The target is the immunity protein Imm1 from Streptoalloteichus.

Target sequence: MAHQLEVYYEFEHDDEPVVVATPEQAGEVLERMRAAYAGRRPVMAQVVIAGSTGFEHLHVGVDGEVGVVSFTGPAGGFHSLGDPAPGEVTFYYGGHNRELPANARVPLADVKHAMAEFLTSGGKRPSCLRWQPMAMM

Starting nanobody binder, numbered sequentially along the chain: QVQLVESGGGLVQAGGSLRLSCAASGSTFIIESMGWYRQAPGKERELVAAIDVSFNRTYYADSVKGRFTISRDNAKNTVYLQMNSLKPEDTAVYYCAAIVFSRSRFYWGQGTQVTVSS

Backbone model:
């Protein structure tokens, strides 16, 4: 079964999301996000499987040559886990800031692979990344 | 800081119904998703039902499908769990949970006991 993604990173996408049908298109949308927000702010998108009633979704963030990935599903919420780093980083989504741990940053190539795997698996948590659970409060 | 407060638990006979409520309060926050977990003595906590805010998509564990319904009241930042046709196996502490988008963090309530007697 072939899947598609719906990607939301601008207000107009609420009515007309960016559709991604191939791993190549997943990389292309992330490059568009990077270019659109270059020199401004790190940007984040929400990503779901088109037409799915399933609970799973990603958030993917882009900041130059690096980015972040969050996965939410029935087993909980998770962030990508990259190199050790203290503190937090902030990404812009939907008129709001979202804080993530700074050690969630991974190379942009890894964000692209994760988004492609989410597409091809039909919404499973990408196995190509290391993951940390979201902090519990 | 975000706080989640559950209510509606109690003792009920098998076949009965209960409605759990969970209200989210605190400083300015954006909720990504809300849900209910349960934990019976000696067992791991399990997700029972969840609803995402962006698309109102729902999840139900197989053990509760057709009996439980999750719903949300946007105006009150409140999520509900309608539990019908209750079974002794549903006996557990039920925890409200939320992912708060702006903090990228998972928040829990203190839990409410549900006891289903034969």
């Amino acid at each position: 079964m072939a899947h598609q993604l719906e990607v939301y990173y601008e207000f107009e996408h609420d009515d007309e999301p960016v559709v991604v049908a191939t791993p190549e298109q997943a990389g292309e949308v992330l490059e568009r996000m990077r270019a659109a927000y270059a020199g401004r702010r790190p940007v984040m998108a929400q990503v779901v499987i088109a037409g799915s009633t399933g609970f799973e979704h990603l958030h993917v963030g882009v900041d130059g040559e690096v980015g972040v990935v969050s996965f939410t599903g029935p087993a909980g919420g998770f962030h990508s886990l990259g190199d050790p780093a203290p503190g937090e980083v902030t990404f812009y989504y939907g008129g709001h800031n979202r804080e993530l741990p700074a050690n969630a940053r991974v190379p942009l190539a890894d964000v692209k692979h994760a988004m492609a795997e989410f597409l091809t698996s039909g919404g499973k948590r990408p196995s190509c990344l290391r993951w940390q659970p979201m902090a519990m409060m | 800081q975000v706080q989640l407060v559950e209510s509606g638990g109690g003792l009920v006979q098998a076949g009965g119904s209960l409605r759990l409520s969970c209200a989210a309060s605190g400083s300015t926050f954006i909720i990504e998703s809300m849900g209910w977990y349960r934990q019976a003595p000696g067992k791991e906590r399990e997700l029972v039902a969840a609803i995402d805010v962006s698309f109102n998509r729902t999840y139900y564990a197989d053990s509760v499908k057709g009996r439980f319904t999750i719903s949300r009241d946007n105006a009150k930042n409140t999520v509900y769990l309608q539990m019908n046709s209750l079974k002794p196996e549903d006996t557990a502490v039920y925890y409200c949970a939320a992912i708060v988008f702006s903090r990228s963090r998972f928040y829990w309530g203190q839990g409410t006991q549900v006891t289903v007697s034969s």

All structures and binding effects described here come from computation, and none is an experimental measurement.

What happens when the binder changes F to L at position 106, in CDR3? The result is a large predicted loss, with no reliable binding pose. In the parent sequence, F106 rests against target M136 and forms backbone hydrogen bonds with target A135 and M137. Leucine has the same backbone, so the broad aromatic side chain may be what steadies this pairing.

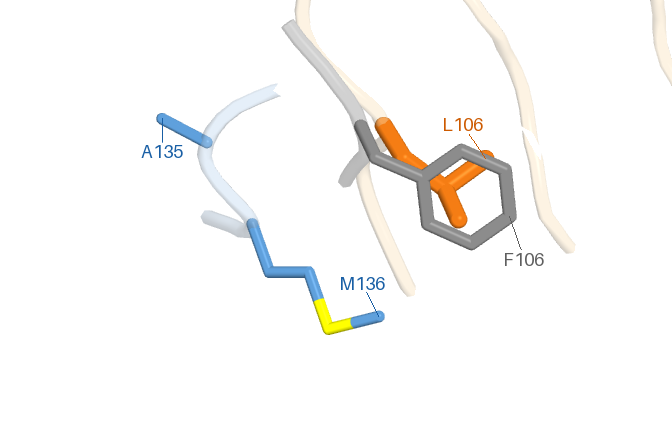
F to L at position 106 is shown near target A135 and M136, with the old side chain gray, the new one orange and target residues blue. The close-ups each come from a single predicted structure, whose polar contacts are dashed; the description keeps to bonds found in a majority of the models.

How does R to F at position 57, in CDR2, fare? The variant is predicted to bind far more weakly and cannot be placed with confidence. Binder R57 lies against target V48 and T53 and hydrogen-bonds to the backbone of target G54. Phenylalanine cannot make that bond, and it probably lacks the flexible reach this site needs.

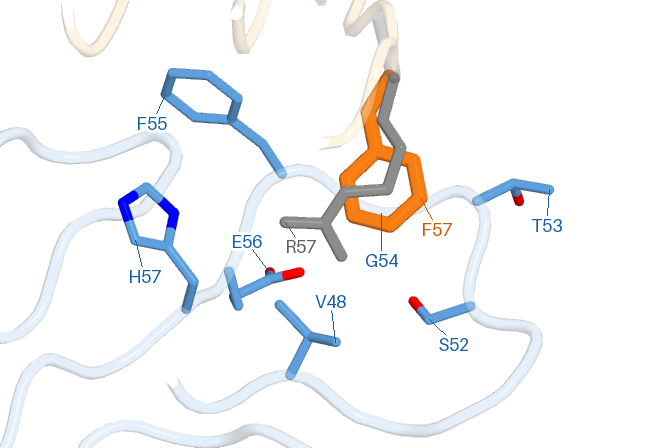
R to F at position 57 is shown with target V48, T53 and G54.

What follows from E to T at position 32, A to F at position 50 and F to N at position 101? A large predicted loss follows, and no convincing pose remains. In CDR1, binder E32 hydrogen-bonds to target H57 and T72 and forms a salt bridge with target R98. Binder A50 touches target F55, while binder F101 contacts target H59, Y93 and R98. Lost charge, crowding at position 50 or the missing ring could each be responsible.

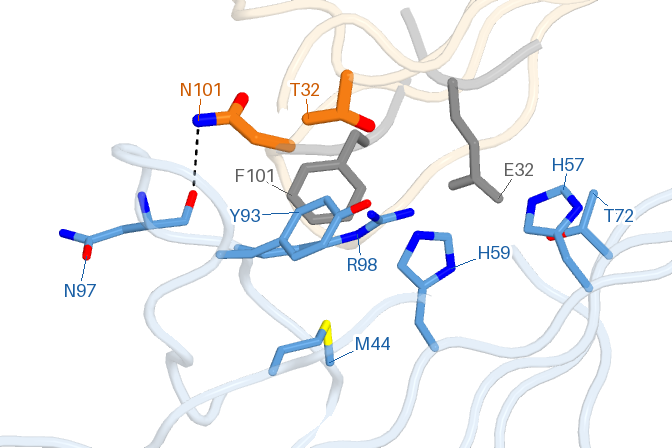
E to T at position 32 and F to N at position 101 are shown with target H57, H59, Y93 and R98.

What about A to V at position 50, in CDR2? Predicted binding is essentially unchanged. Valine keeps the contact with target F55 and reaches target P74, but binder Y59 loses its own contact with target F55. The changes may cancel out, and the parent sequence stays.

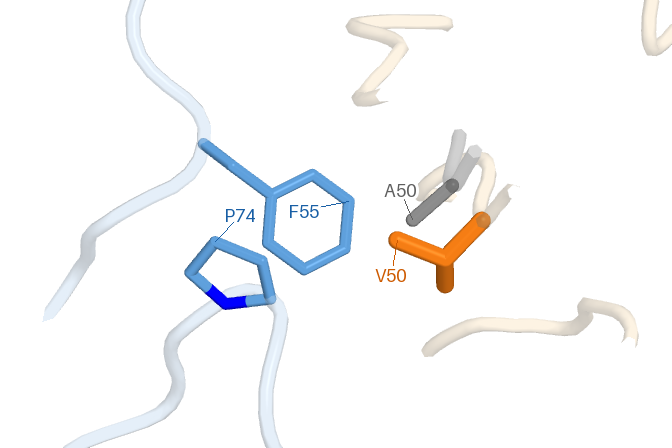
A to V at position 50 is shown with target F55 and P74.

What does E to D at position 32 do? It brings a large predicted loss and leaves the pose uncertain. Aspartate keeps the negative charge but is one carbon shorter. The inference is that the binder needs glutamate's length to reach target R98 and the nearby hydrogen-bonding partners.

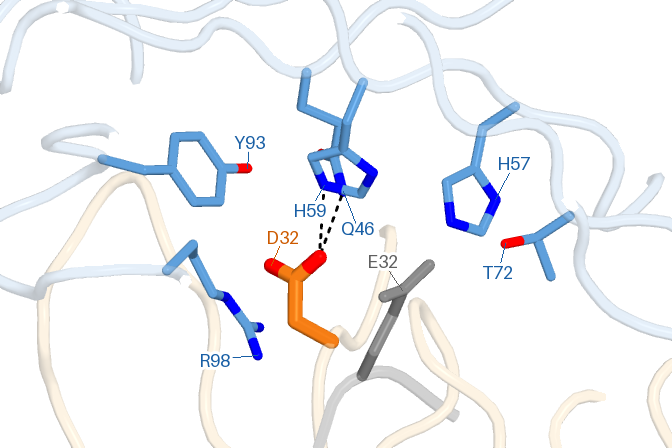
E to D at position 32 is shown with target H57, H59, T72 and R98.

How does the binder respond to R to K at position 57, T to F at position 58 and S to N at position 104? It is predicted to bind much more weakly, without a dependable pose. Lysine keeps the charge of binder R57 but lacks its broad hydrogen-bonding tip. Binder T58 only grazes target T53, whereas binder S104 bonds to target H79, R98 and E99, where a larger residue might not fit. These effects cannot be separated.

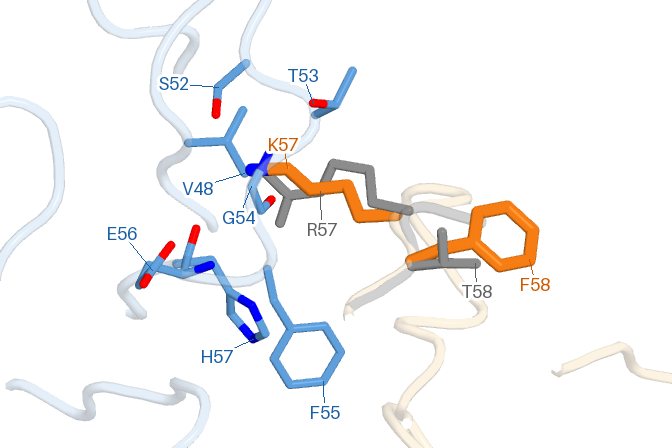
R to K at position 57 and T to F at position 58 are overlaid on the earlier pose, near target V48, T53 and G54.

What comes of S to D at position 54, R to I at position 57 and Y to R at position 59? The predicted loss is large, and the model finds no trustworthy pose. In the parent sequence, S54 hydrogen-bonds to target Q46, R57 bonds to the backbone of target G54, and Y59 lies on target F55 and P74. Removing the arginine may be enough, though new charges beside these uncharged partners could also hurt.

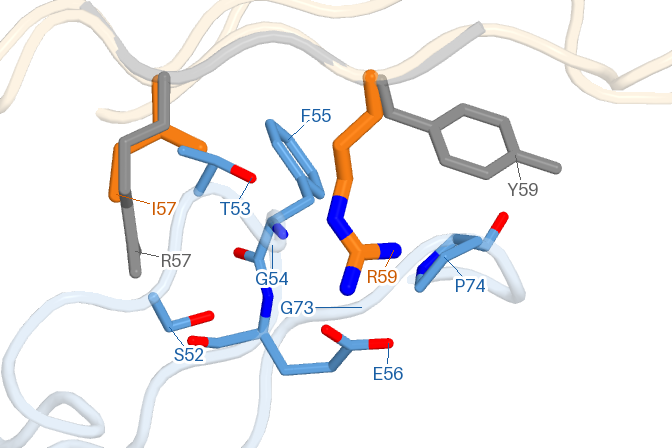
R to I at position 57 and Y to R at position 59 are overlaid on the earlier pose, near target G54, F55 and P74.

What is the effect of S to Q at position 102, in CDR3? It gives a predicted gain, and the variant becomes the parent sequence. Glutamine keeps the backbone hydrogen bond to target E99, while binder S104 loses its bond to target R98. No new contact appears to explain the gain.

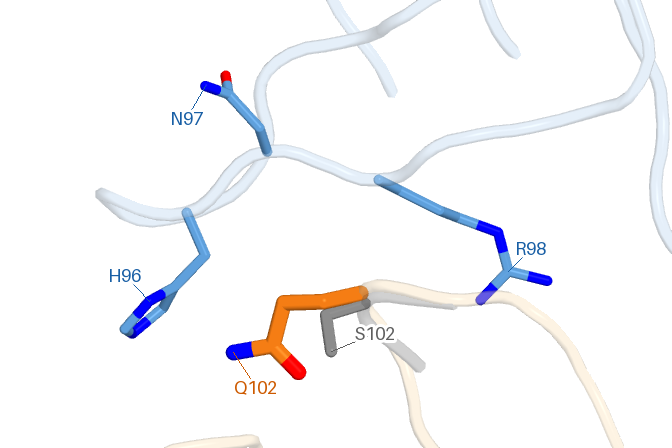
S to Q at position 102 is shown with target H96, N97 and R98.

What happens with F to I at position 55, I to Q at position 99 and R to L at position 105? This design is predicted to bind more tightly, and all three substitutions carry forward. Binder I55 still touches target Y8 but exchanges V48 for Q46. Binder Q99 trades packing against target M134 for a hydrogen bond to target T72, and binder L105 keeps the contacts with target A135 and M137. Binder E32 shifts its hydrogen bonds from target H57 and T72 to H59 and Y93. The rearranged polar network may help, but no single substitution can be credited.

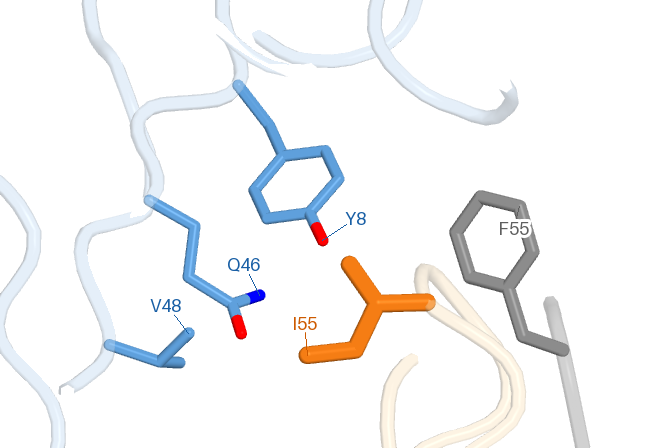
F to I at position 55 is shown with target Y8, Q46 and V48, the old binder overlaid on the new pose.

What does this round's substitution, D to I at position 52 in CDR2, do? A predicted gain makes it part of the parent sequence. By now binder D52 only brushes target Q46, whereas isoleucine nestles against target F55 and H57. A nonpolar side chain plausibly suits these rings better than a charge does. Binder R57 also gains contacts with target V48 and S52, although the framework loses hydrogen bonds to target G73 and P74.

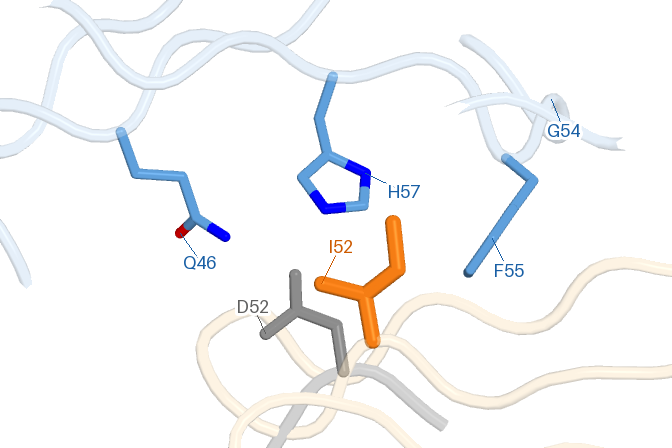
D to I at position 52 is shown with target Q46, F55 and H57.

How do I to V at position 52, Y to K at position 59 and F to L at position 106 fare together? They produce a large predicted loss. The shorter binder V52 no longer rests on target F55 and H57. Binder K59 bonds to the backbone of target G54 but gives up P74. Binder L106 touches target G76 in place of T72 and M134, and loses the backbone bond to A135. That fits the first round, though all three substitutions may contribute.

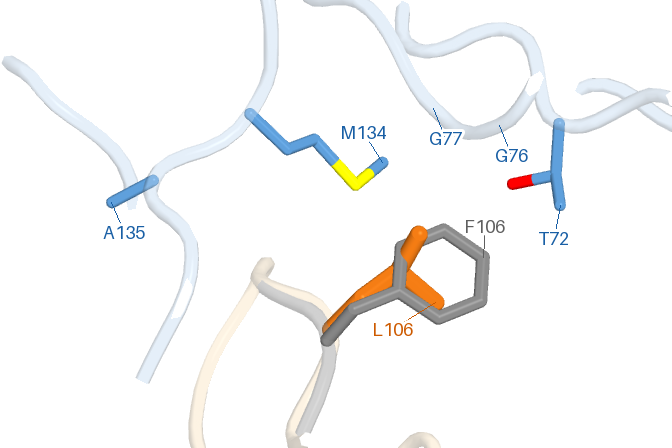
F to L at position 106 is shown with target T72, G76, M134 and A135.

What about I to L at position 52, R to G at position 57 and Y to R at position 107? The variant is predicted to bind far more weakly. Binder L52 still meets target F55 and H57, and binder R107 still meets target M137. Glycine, however, gives up the packing on target V48 and S52 and the bonds to the backbone of I49 and S52. Position 57 is the likeliest cause, although it is not isolated here.

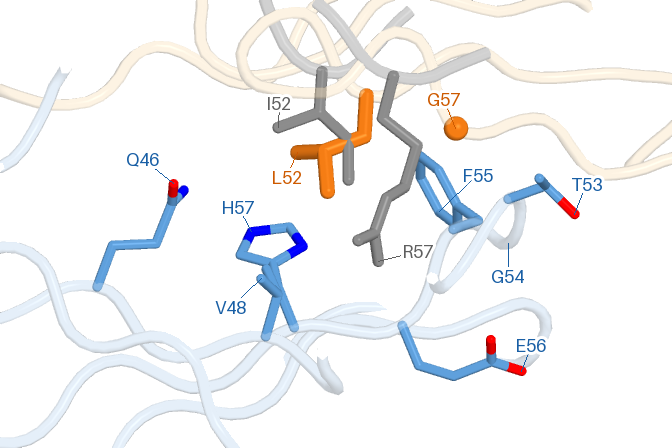
R to G at position 57 and I to L at position 52 are shown with target V48, F55 and H57.

What results from I to Y at position 55, Y to L at position 59 and Y to N at position 107? There is a large predicted loss, with no well-defined pose. In the parent sequence, I55 contacts target Y8 and V48, Y59 covers target G54, F55 and P74, and Y107 lies on target M137. The starting design accommodates a ring at position 55, so the added hydroxyl or the removal of the other rings may matter more.

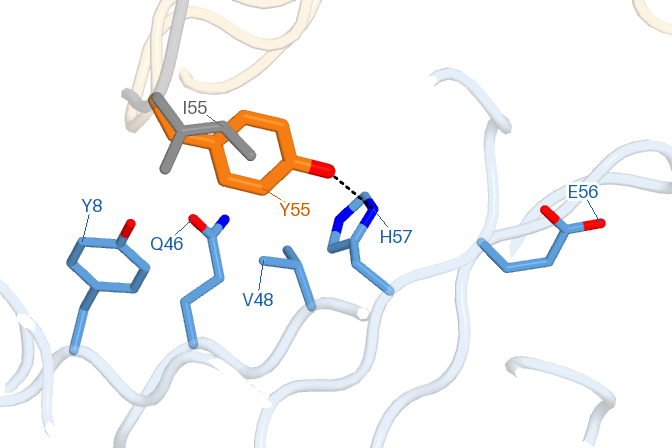
I to Y at position 55 is shown with target Y8, Q46 and V48.

How does the design respond to S to Q at position 33, T to S at position 58 and S to G at position 104? Predicted binding holds about level, so the parent sequence is kept. Binder Q33 adds a hydrogen bond to target H57, and position 58 gives up only a glancing contact. Binder G104 keeps the backbone bonds to target H79 and E99 but loses contact with S70 and L100. A salt bridge forms between binder R57 and target E6, while that between binder E32 and target R98 disappears. These changes may offset one another.

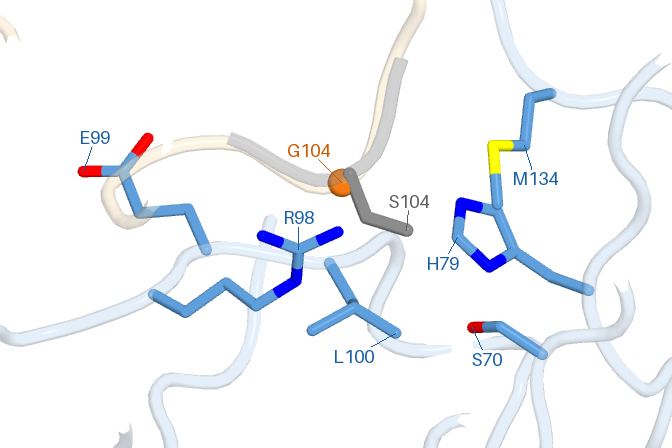
S to G at position 104 is shown with target S70, H79, E99 and L100.

What does L to E at position 105 do? It makes no appreciable predicted difference and is not retained. Glutamate lies against target A135 and M137 just as leucine does, while nearby CDR3 hydrogen bonds reshuffle around target R98 and E99. Arginine makes the same packing contacts, suggesting that this position cares little about charge.

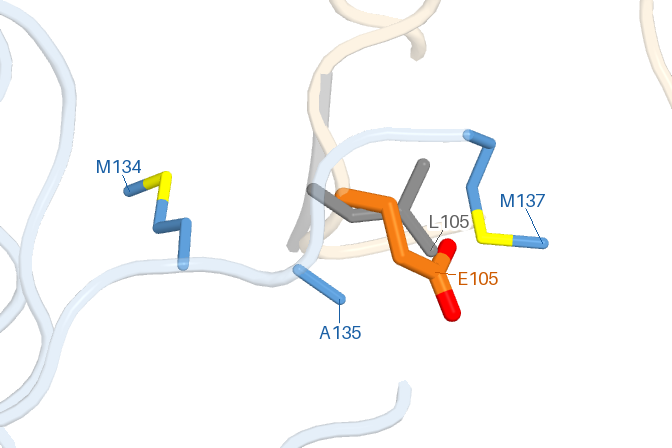
L to E at position 105 is shown with target M134, A135 and M137.

The best design overall carries D to I at position 52, F to I at position 55, I to Q at position 99, S to Q at position 102 and R to L at position 105. It has a confidently modelled interface and is predicted to bind much more tightly than the starting nanobody.

Final sequence: QVQLVESGGGLVQAGGSLRLSCAASGSTFIIESMGWYRQAPGKERELVAAIIVSINRTYYADSVKGRFTISRDNAKNTVYLQMNSLKPEDTAVYYCAAQVFQRSLFYWGQGTQVTVSS

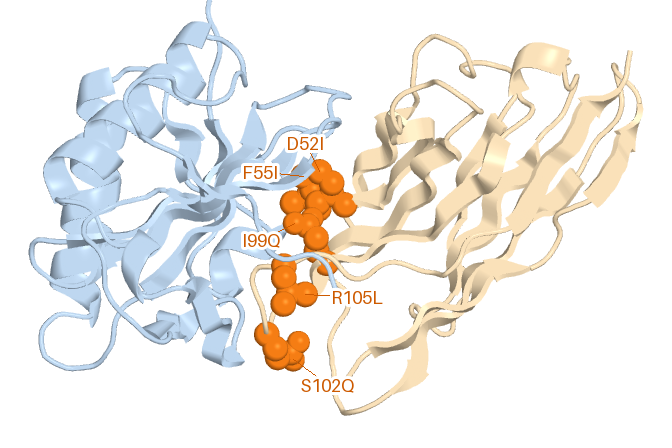
The final complex shows the target in pale blue, the binder in pale orange and the side chains that differ from the start as orange spheres.

Against this target, the predictions favor keeping three binder residues in particular. E32 supplies an acid long enough to reach target R98 amid polar partners. R57 combines packing on target V48 with hydrogen bonds to the adjacent loop's backbone. F106 supplies a ring against target T72 and M134, where CDR3 pairs with the target's tail.

The predictions also favor a nonpolar isoleucine at binder position 52, against target F55 and H57, and glutamine at position 102, for reasons the contacts leave open. Binder I55, Q99 and L105 are supported only as a group, and the rings of binder Y59 and F101 look worth keeping, though neither is tested alone. Binder position 50 accepts alanine or valine, position 105 tolerates varied charge, and position 104 may need to stay small. The substitutions to avoid are those that shorten E32, replace R57 or remove the ring of F106.